The starting design is an antibody Fv that sits across several strands of 3-hydroxyacyl-[acyl-carrier-protein] dehydratase from Dyadobacter, reaching a helix and a loop beside them. All structures and binding outcomes described here are computed predictions, and none comes from an assay.

Target: MPLSNLYTITTLEQTPEQINCTLQIDAAHPVFQGHFPGSPVLPGVVQLEMVKAVLSKALGKAFALKEMSTCKFLEVLNPTETPQLTIQIQYKGVEPLDVNAVGKHGEKTYFKARASFQSII

Starting design: VH: EVQLVQSGAEVKKPGASVKVSCKASGYIFTNFFIHWVRQAPGQGLEWIGGIFPIYGYIIYRRKFQGRVTMTADTSTSTVYMELSSLRSEDTAVYYCARDDIGGLAYWGQGTLVTVSS VL: DVQVTQSPSSLSASVGDRVTITCRSSQSPPFPNSDDGISWYLHKPGKAPQLLIYEVSNRESGVPDRFSGSGSGTDFTLTISSLQPEDFATYYCMQYFKVPHTFGQGTKVEIK

Predicted structure:
């Protein structure tokens, strides 16, 4: 699996409305040899998959994206400079699960996304 | 410099199809939604749908579902909107626009589509 | 679908006037502290629409600071603090916190 062990959830705190999660990124992961040589960048699609992984771990369910109303990548994440990302999720409802997710580290915001998810059994 | 350049004006008969292109430049094409918005004569702006190339994610407004097809060609950084079974009510200027930080910051120049017998 | 209603539909004003346009959505954004929800556009005949305000209150780059946005819940406002000759246009709000994204019907600002 080419993305296996690319990131690990290191902390996860949860309330009925919010999830606050810190992930470590393996800057030595082989994906960064191809993306991009000499200038590693965490792909935007992986940042979105991190949101789904955090939801699944926090809520104990598998999820599929139902609808995405907005998504923006505001900063380029170089994992050798920034090997850690905090994902903050506001969530509401059940079917669908409404989500507002922000990825940040320090003073930088790397992405913002607004989407809804449905659980998969 | 971010630019969206659309294909030229089209004149079509009712029942035909039209395919409008929107070529993007000056940014990482796959990282942004592209939306299609139209304005019929004397009317306001109407959202048709959007495409997010990084996921291949496509969403259409329900009233266009079944008549509209949006595609993206990442090798040419071009999105397309095809509208079929054209009616006179489909006469409008069609815009592509890039979704930026929660708003449509960059717009194509517009493509007039005229549907007349 | 989220309906968006602008008020007024049109107005007449003079250069230097303070202009206020309101936008009311039929539903609130799902999160009270959301930075998504409402954007405002200026549209002149023969030109593409121009983004003025995004995420309720953020001014787009290059937009003069006489334009400001505010609001919460279902009620949002665009304010032009001192109207200039280039500001005579039609203004639209758009909600984008739900799909489908929907525009208000427009507010035409005309010279008095």
């Amino acid at each position: 699996m080419p993305l296996s062990n690319l990131y690990t959830i290191t902390t996860l705190e949860q309330t009925p409305e919010q999830i606050n999660c810190t992930l470590q990124i393996d800057a030595a992961h082989p994906v960064f040899q191809g993306h991009f040589p000499g200038s590693p960048v965490l792909p935007g699609v992986v940042q979105l998959e991190m949101v789904k992984a955090v939801l699944s771990k926090a809520l104990g369910k598998a999820f599929a994206l139902k609808e995405m109303s907005t998504c923006k990548f505001l900063e380029v994440l170089n994992p050798t400079e920034t090997p850690q990302l905090t994902i903050q999720i506001q969530y509401k409802g059940v079917e669908p699960l409404d989500v507002n997710a922000v990825g940040k580290h320090g003073e930088k915001t790397y992405f913002k996304a607004r989407a809804s998810f449905q659980s998969i059994i | 410099e971010v630019q969206l350049v659309q294909s030229g004006a089209e004149v079509k008969k009712p029942g035909a199809s039209v395919k409008v292109s929107c070529k993007a430049s000056g940014y990482i094409f796959t990282n942004f939604f592209i939306h299609w918005v139209r304005q019929a004569p004397g009317q306001g702006l109407e959202w048709i749908g959007g495409i997010f190339p990084i996921y291949g994610y496509i969403i259409y407004r329900r009233k266009f579902q079944g008549r509209v097809t949006m595609t993206a060609d990442t090798s040419t950084s071009t999105v397309y909107m095809e509208l079929s079974s054209l009616r006179s009510e489909d006469t409008a200027v069609y815009y592509c626009a890039r979704d930026d930080i929660g708003g449509l910051a960059y717009w194509g120049q517009g493509t007039l589509v005229t549907v007349s017998s | 679908d989220v309906q968006v209603t602008q008020s007024p539909s049109s107005l007449s004003a003079s250069v230097g006037d303070r202009v206020t346009i309101t936008c009311r959505s039929s539903q609130s954004p799902p999160f009270p502290n959301s930075d998504d929800g409402i954007s405002w556009y200026l549209h002149k005949p023969g030109k593409a629409p121009q983004l003025l305000i995004y995420e309720v209150s953020n001014r787009e780059s290059g937009v003069p600071d006489r334009f400001s946005g505010s609001g919460s819940g279902t009620d949002f406002t665009l304010t032009i603090s001192s109207l200039q000759p280039e500001d005579f246009a039609t203004y639209y709000c758009m909600q984008y916190f739900k799909v489908p994204h929907t525009f208000g019907q427009g507010t035409k600002v005309e010279i008095k």

Residues are numbered sequentially along each chain, not by an antibody scheme. Binder residues are marked heavy or light, and all others belong to the target.

The heavy chain covers a largely nonpolar patch. Heavy F33, F52 and Y57 gather around target M68, while heavy I54 and Y55 meet the helix at target V45. In the light chain, light F31 lies across target Q90 to K92 and D98 to N100, light Y96 rests on target T70, and light V99 meets target E67 and S69. Each mutant is made from the best design so far, the incumbent, and compared with it.

Light F31->D/N33->Y, when compared with the starting design, produces looser predicted binding. In the incumbent, the light F31 ring spans two target strands and light N33 hydrogen-bonds to target Q90. The mutant cannot be placed reliably, so its contacts are unknown. Trading a broad ring for a small charged group is a plausible cost, but the two mutations are not separated.

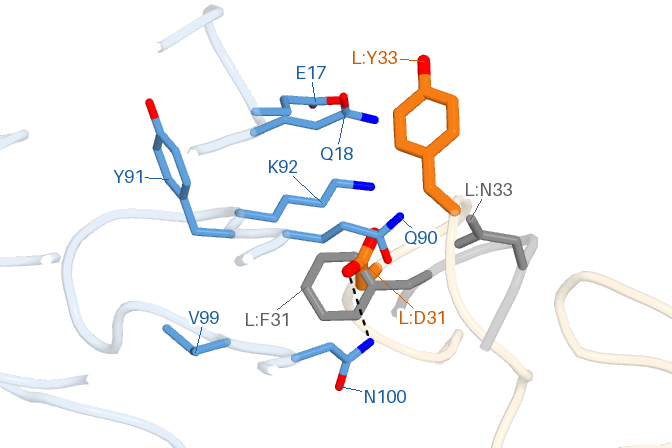
Light F31->D/N33->Y is shown with old side chains in gray, new ones in orange, and target residues including Q90, Y91, K92 and N100 in blue. These views use one predicted model apiece and draw its polar contacts as dashes; some don't hold up in repeat predictions, and the text doesn't count them.

The light K98->Y mutant's predicted affinity for the target is maintained. The lysine forms a salt bridge with target D98, whereas the tyrosine finds no lasting partner. The bridge therefore seems to contribute little, as is common when water competes for both charges. The incumbent stays.

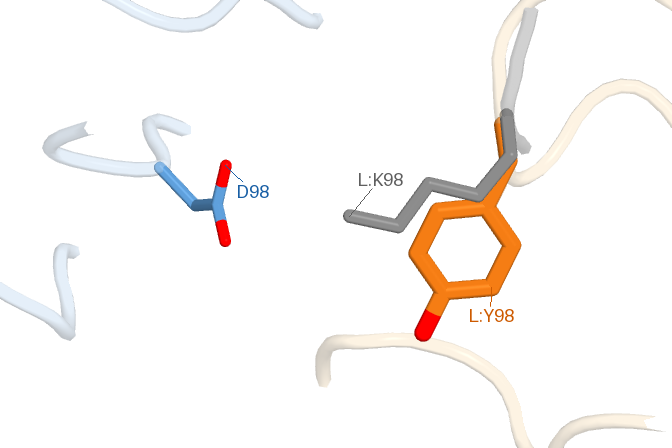
Light K98->Y is shown beside target D98.

Computed affinity following light F31->N/E55->K decreases sharply. Asparagine offers much less nonpolar surface than the ring it replaces, and light 55, which lies at the fringe of target K112, now shares that lysine's charge. Either could hurt, but without a dependable model of the complex both explanations remain inferences.

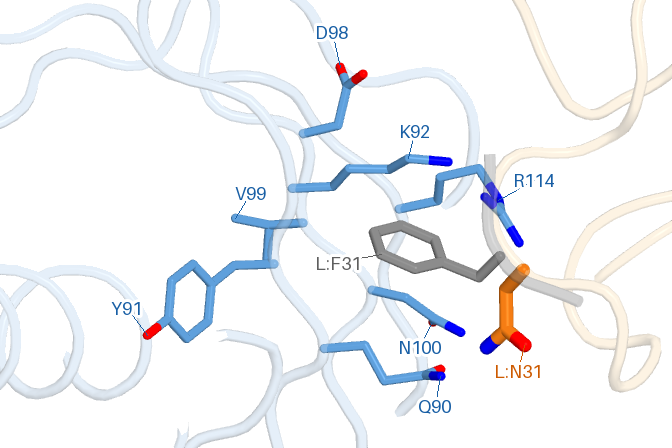
Light F31->N, with the mutant laid onto the earlier design's pose, is shown with target Q90 to K92 and D98 to N100.

Heavy G102->W produces looser modelled binding than the incumbent. The glycine, in CDR-H3, only grazes target K72, and the mutant has no well-defined position on the target. The largest side chain may simply not fit where there was none before.

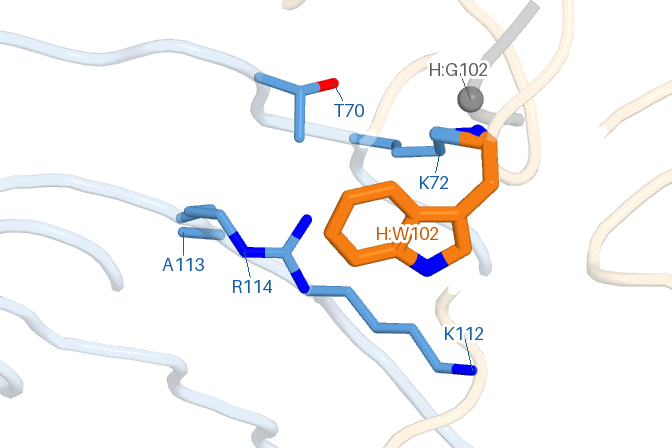
Heavy G102->W is shown among target T70, K72, K112 and R114.

The light F31->H mutant's expected affinity decreases. Here the position is changed alone, so the loss can be assigned to it. The new contacts are uncertain, but histidine is smaller and more polar than phenylalanine, which suggests that the surface around target Y91 and V99 needs more than just a flat ring.

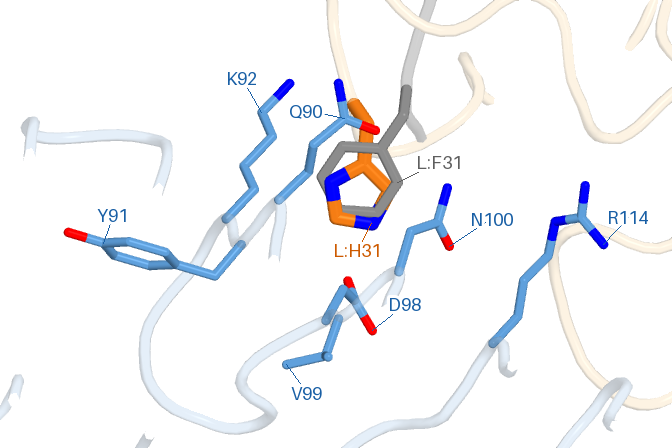
Light F31->H is shown with target Q90 to K92 and D98 to N100.

Following heavy Y57->F/light H101->S, predicted affinity decreases relative to the incumbent. Heavy Y57 lies against target E67 and M68 and hydrogen-bonds to the M68 backbone, while light H101 only brushes target S69. Phenylalanine keeps the ring but lacks the hydroxyl for that bond. This is a likely cost, although the mutant's placement is unresolved and the serine may contribute.

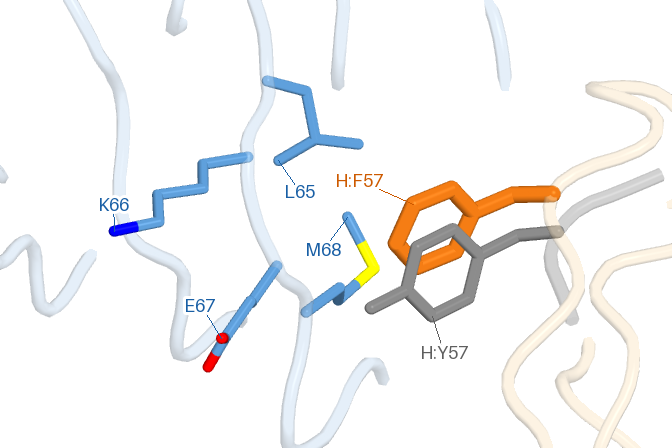
Heavy Y57->F is shown beside target L65, K66, E67 and M68.

Heavy Y57->F/light P30->W produces looser computed binding. The same hydroxyl is removed, this time along with a proline whose backbone hydrogen-bonds to target K92 and whose rigidity may shape CDR-L1. Again no trustworthy complex emerges. Two losses sharing heavy Y57->F point toward the hydroxyl, though neither isolates it.

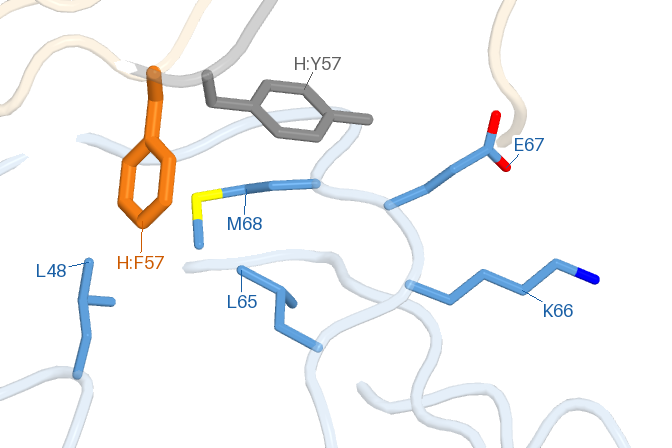
Heavy Y57->F is shown with target L48 and L65 to M68.

The heavy G102->D mutant's modelled affinity is maintained. Where glycine hardly reaches the target, aspartate forms salt bridges with target K72 and R114, and light D36 also comes against R114. The cost of stripping water from these charges, or of losing glycine's flexibility, may cancel the gain. New contacts need not make a better design, and the starting design remains the incumbent.

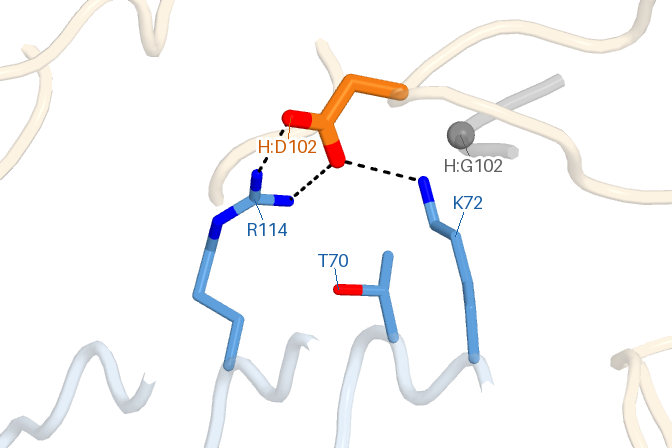
Heavy G102->D is shown with target T70, K72 and R114.

Predicted affinity following heavy D100->G/light Y96->E increases greatly. The mutated residues change their own contacts little: heavy 100 stays at the edge of target K72, now also skimming L74, and light 96 still rests on target T70. The gains appear around them. Heavy F32 meets target L74, heavy D99 settles against target K72, and heavy I101 makes a backbone hydrogen bond to target K112. Glycine may let CDR-H3 adopt a closer-fitting shape, but neither mutation can take the credit alone. Both are carried forward in the new incumbent.

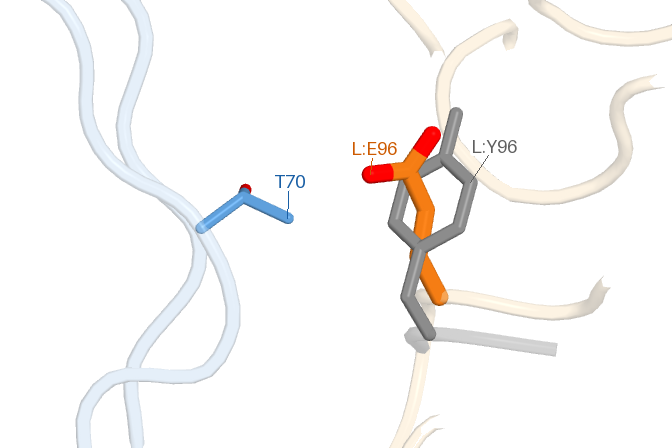
Light Y96->E is shown beside target T70.

Heavy F33->L/D99->I, when compared with this incumbent, produces looser predicted binding. Heavy F33 covers target M68, T70 and C71, whereas leucine scarcely reaches M68 and C71. Isoleucine at heavy 99 still touches target K72 but cannot keep the aspartate's salt bridge. Light E55 picks up that lysine and CDR-H2 gains some packing, yet contacts with target G44 and L74 go, as does the backbone hydrogen bond between heavy N31 and target F73. The gains apparently do not repay the losses.

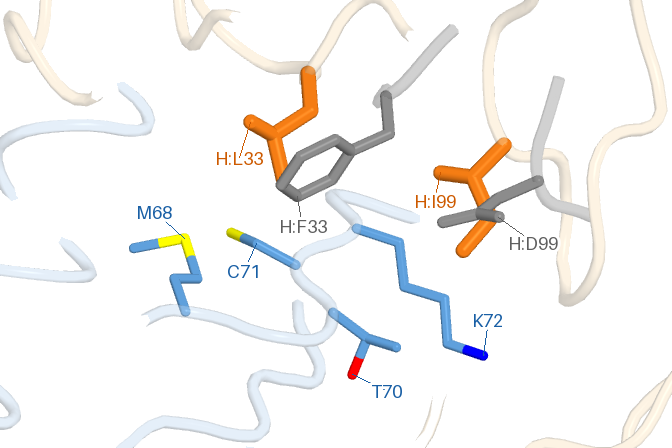
Heavy F33->L/D99->I is shown with target M68, T70, C71 and K72.

The light E96->H mutant's computed affinity is maintained. Glutamate lies against target T70, while histidine makes only glancing contact with S69 and T70. Neither the negative charge nor that packing seems essential here. The incumbent keeps its glutamate.

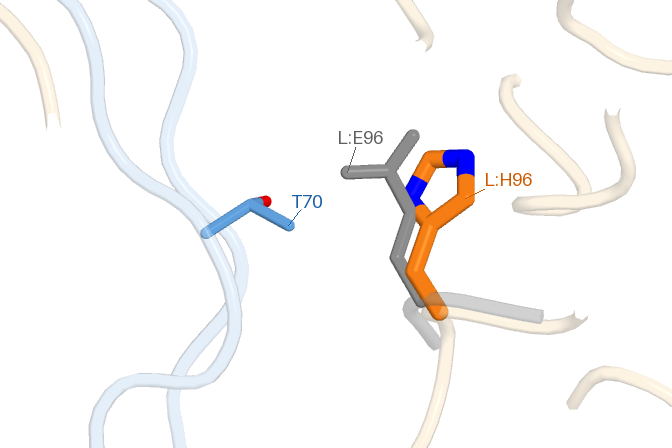
Light E96->H is shown beside target T70.

Following heavy I54->L, modelled affinity increases over the incumbent's. Both isomers touch target G44, V45 and F73, and neighboring heavy Y55 loses its contact with target M68, so the contacts do not explain the gain. Leucine branches farther from the backbone and may fit against the helix more comfortably. The mutation is carried forward.

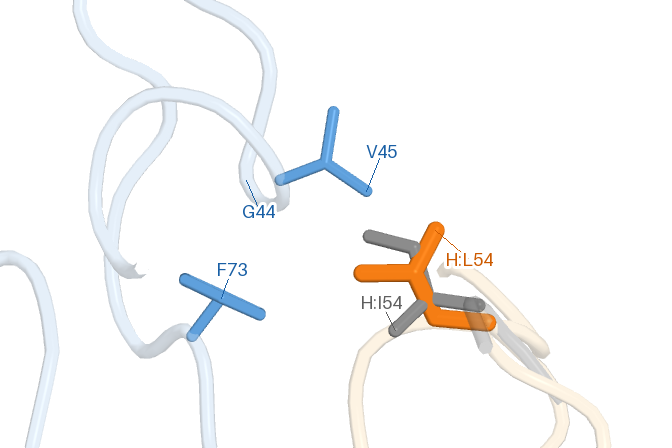
Heavy I54->L is shown with target G44, V45 and F73.

Heavy F33->Q/Y57->E is expected to produce looser binding. Glutamine keeps contact with target T70 and hydrogen-bonds to the C71 backbone, but gives up the ring's packing on M68 and C71. Glutamate loses both the tyrosine's close contact with target M68 and its bond to that backbone. Light E96 and H101 gain hydrogen bonds to target S69, yet polar bonds seem a poor exchange for aromatic cover over a methionine.

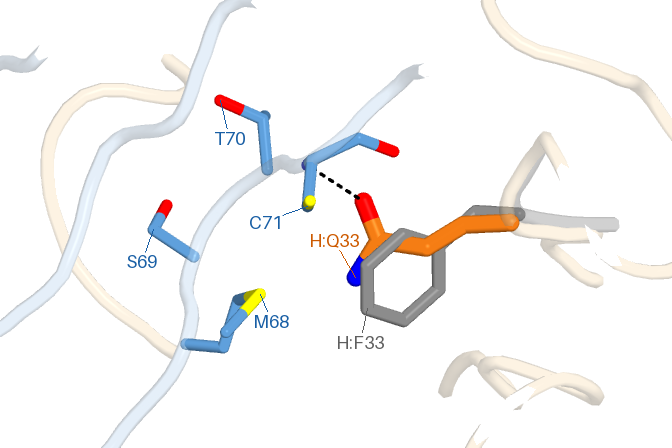
Heavy F33->Q is shown with target M68, S69, T70 and C71.

The heavy Y55->I/I101->E mutant's predicted affinity increases. The tyrosine leans on target V45 and L48, which isoleucine only brushes, and heavy 101 keeps its backbone hydrogen bonds to target K72 and K112. No new contact accounts for the result. A negative charge near two lysines may help at a distance, or the smaller residue may ease the fit at the helix. Both mutations enter the incumbent, their shares unknown.

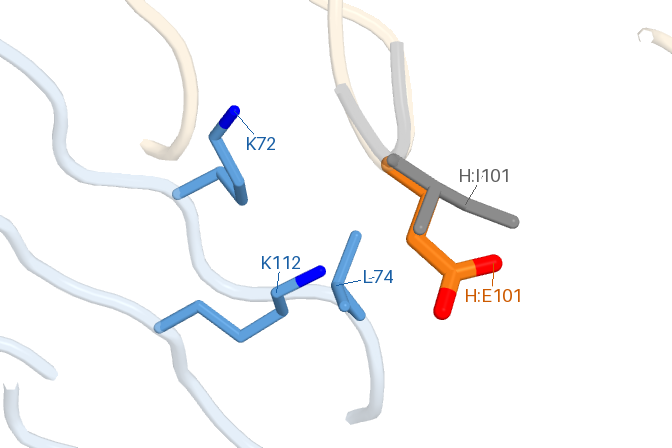
Heavy I101->E is shown with target K72, L74 and K112.

Computed affinity following light F31->K/E55->K decreases. Lysine at light 31 trades the ring's broad contact for a salt bridge with target E17. At light 55, a salt bridge with target K112 becomes a meeting of like charges. Although light D35 now pairs with K112, heavy E101 loses its backbone bond to that residue, and heavy D99 loses its hold on target K72. Lost packing and repulsion probably both count.

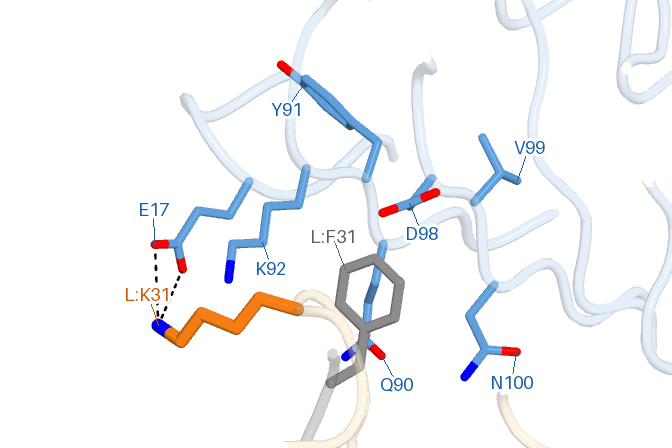
Light F31->K is shown with target E17, Q90 to K92 and D98 to N100.

Light P30->D/F97->Y produces modelled binding equivalent to the incumbent's. Aspartate replaces the proline's backbone hydrogen bond to target K92 with packing and a salt bridge, but also approaches the like charge of target D98, so the effects may cancel. Tyrosine rests on target R114, which the phenylalanine only skims, with no evident net benefit. Neither mutation is kept.

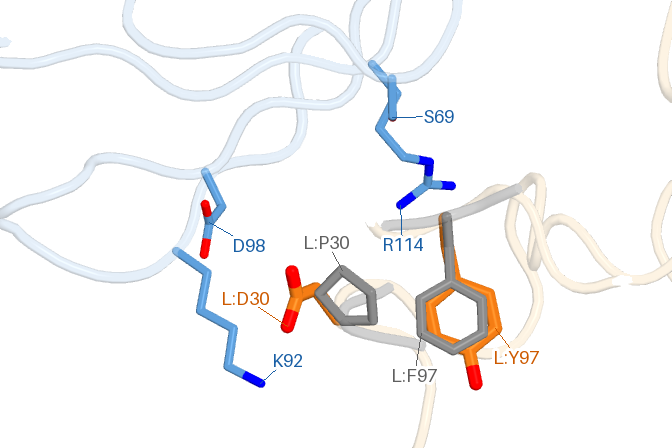
Light P30->D/F97->Y is shown with target S69, K92, D98 and R114.

The best design overall carries heavy I54->L/Y55->I/D100->G/I101->E and light Y96->E. It is predicted to bind far better than the starting design, and its interface is modelled with confidence.

Final design: VH: EVQLVQSGAEVKKPGASVKVSCKASGYIFTNFFIHWVRQAPGQGLEWIGGIFPLIGYIIYRRKFQGRVTMTADTSTSTVYMELSSLRSEDTAVYYCARDGEGGLAYWGQGTLVTVSS VL: DVQVTQSPSSLSASVGDRVTITCRSSQSPPFPNSDDGISWYLHKPGKAPQLLIYEVSNRESGVPDRFSGSGSGTDFTLTISSLQPEDFATYYCMQEFKVPHTFGQGTKVEIK

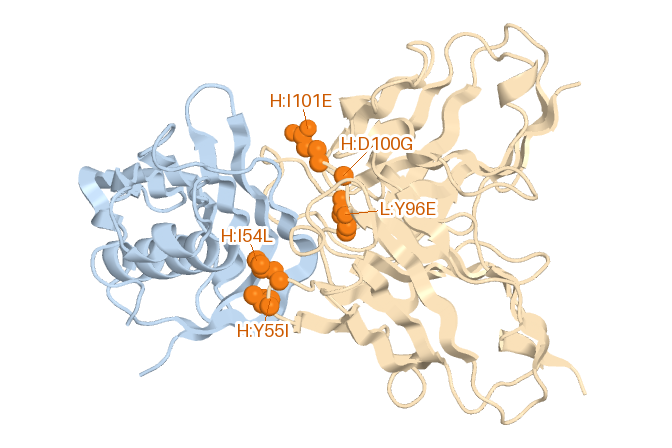
The whole final complex is shown with the target in pale blue, the binder in pale orange, and side chains that differ from the start as orange spheres.

Against this target, the predictions favor aromatic cover in two places. One is the strand surface at target Q90 to K92 and D98 to N100, where every mutant with a polar or charged replacement for light F31 fares worse. The other is the patch around target M68, C71 and F73, covered by heavy F33, F52 and Y57, with the tyrosine also bonding to the M68 backbone. At the adjoining helix, leucine is preferred to isoleucine at heavy 54, and heavy 55 need not be aromatic.

Around target K72 and K112, the predictions favor acidic partners and backbone hydrogen bonds. Heavy D99 and light E55 supply the salt bridges, and heavy G100 and E101 the backbone bonds, although the evidence for each comes from paired mutations. Light 96 accepts glutamate or histidine, and light 98 lysine or tyrosine. The changes to avoid are great bulk at heavy 102 and, judging from pairs, a positive charge at light 55, loss of the ring at heavy 33 and loss of the hydroxyl at heavy 57. An added salt bridge is not enough in itself to improve predicted binding, and is a poor reason to give up a well-seated ring.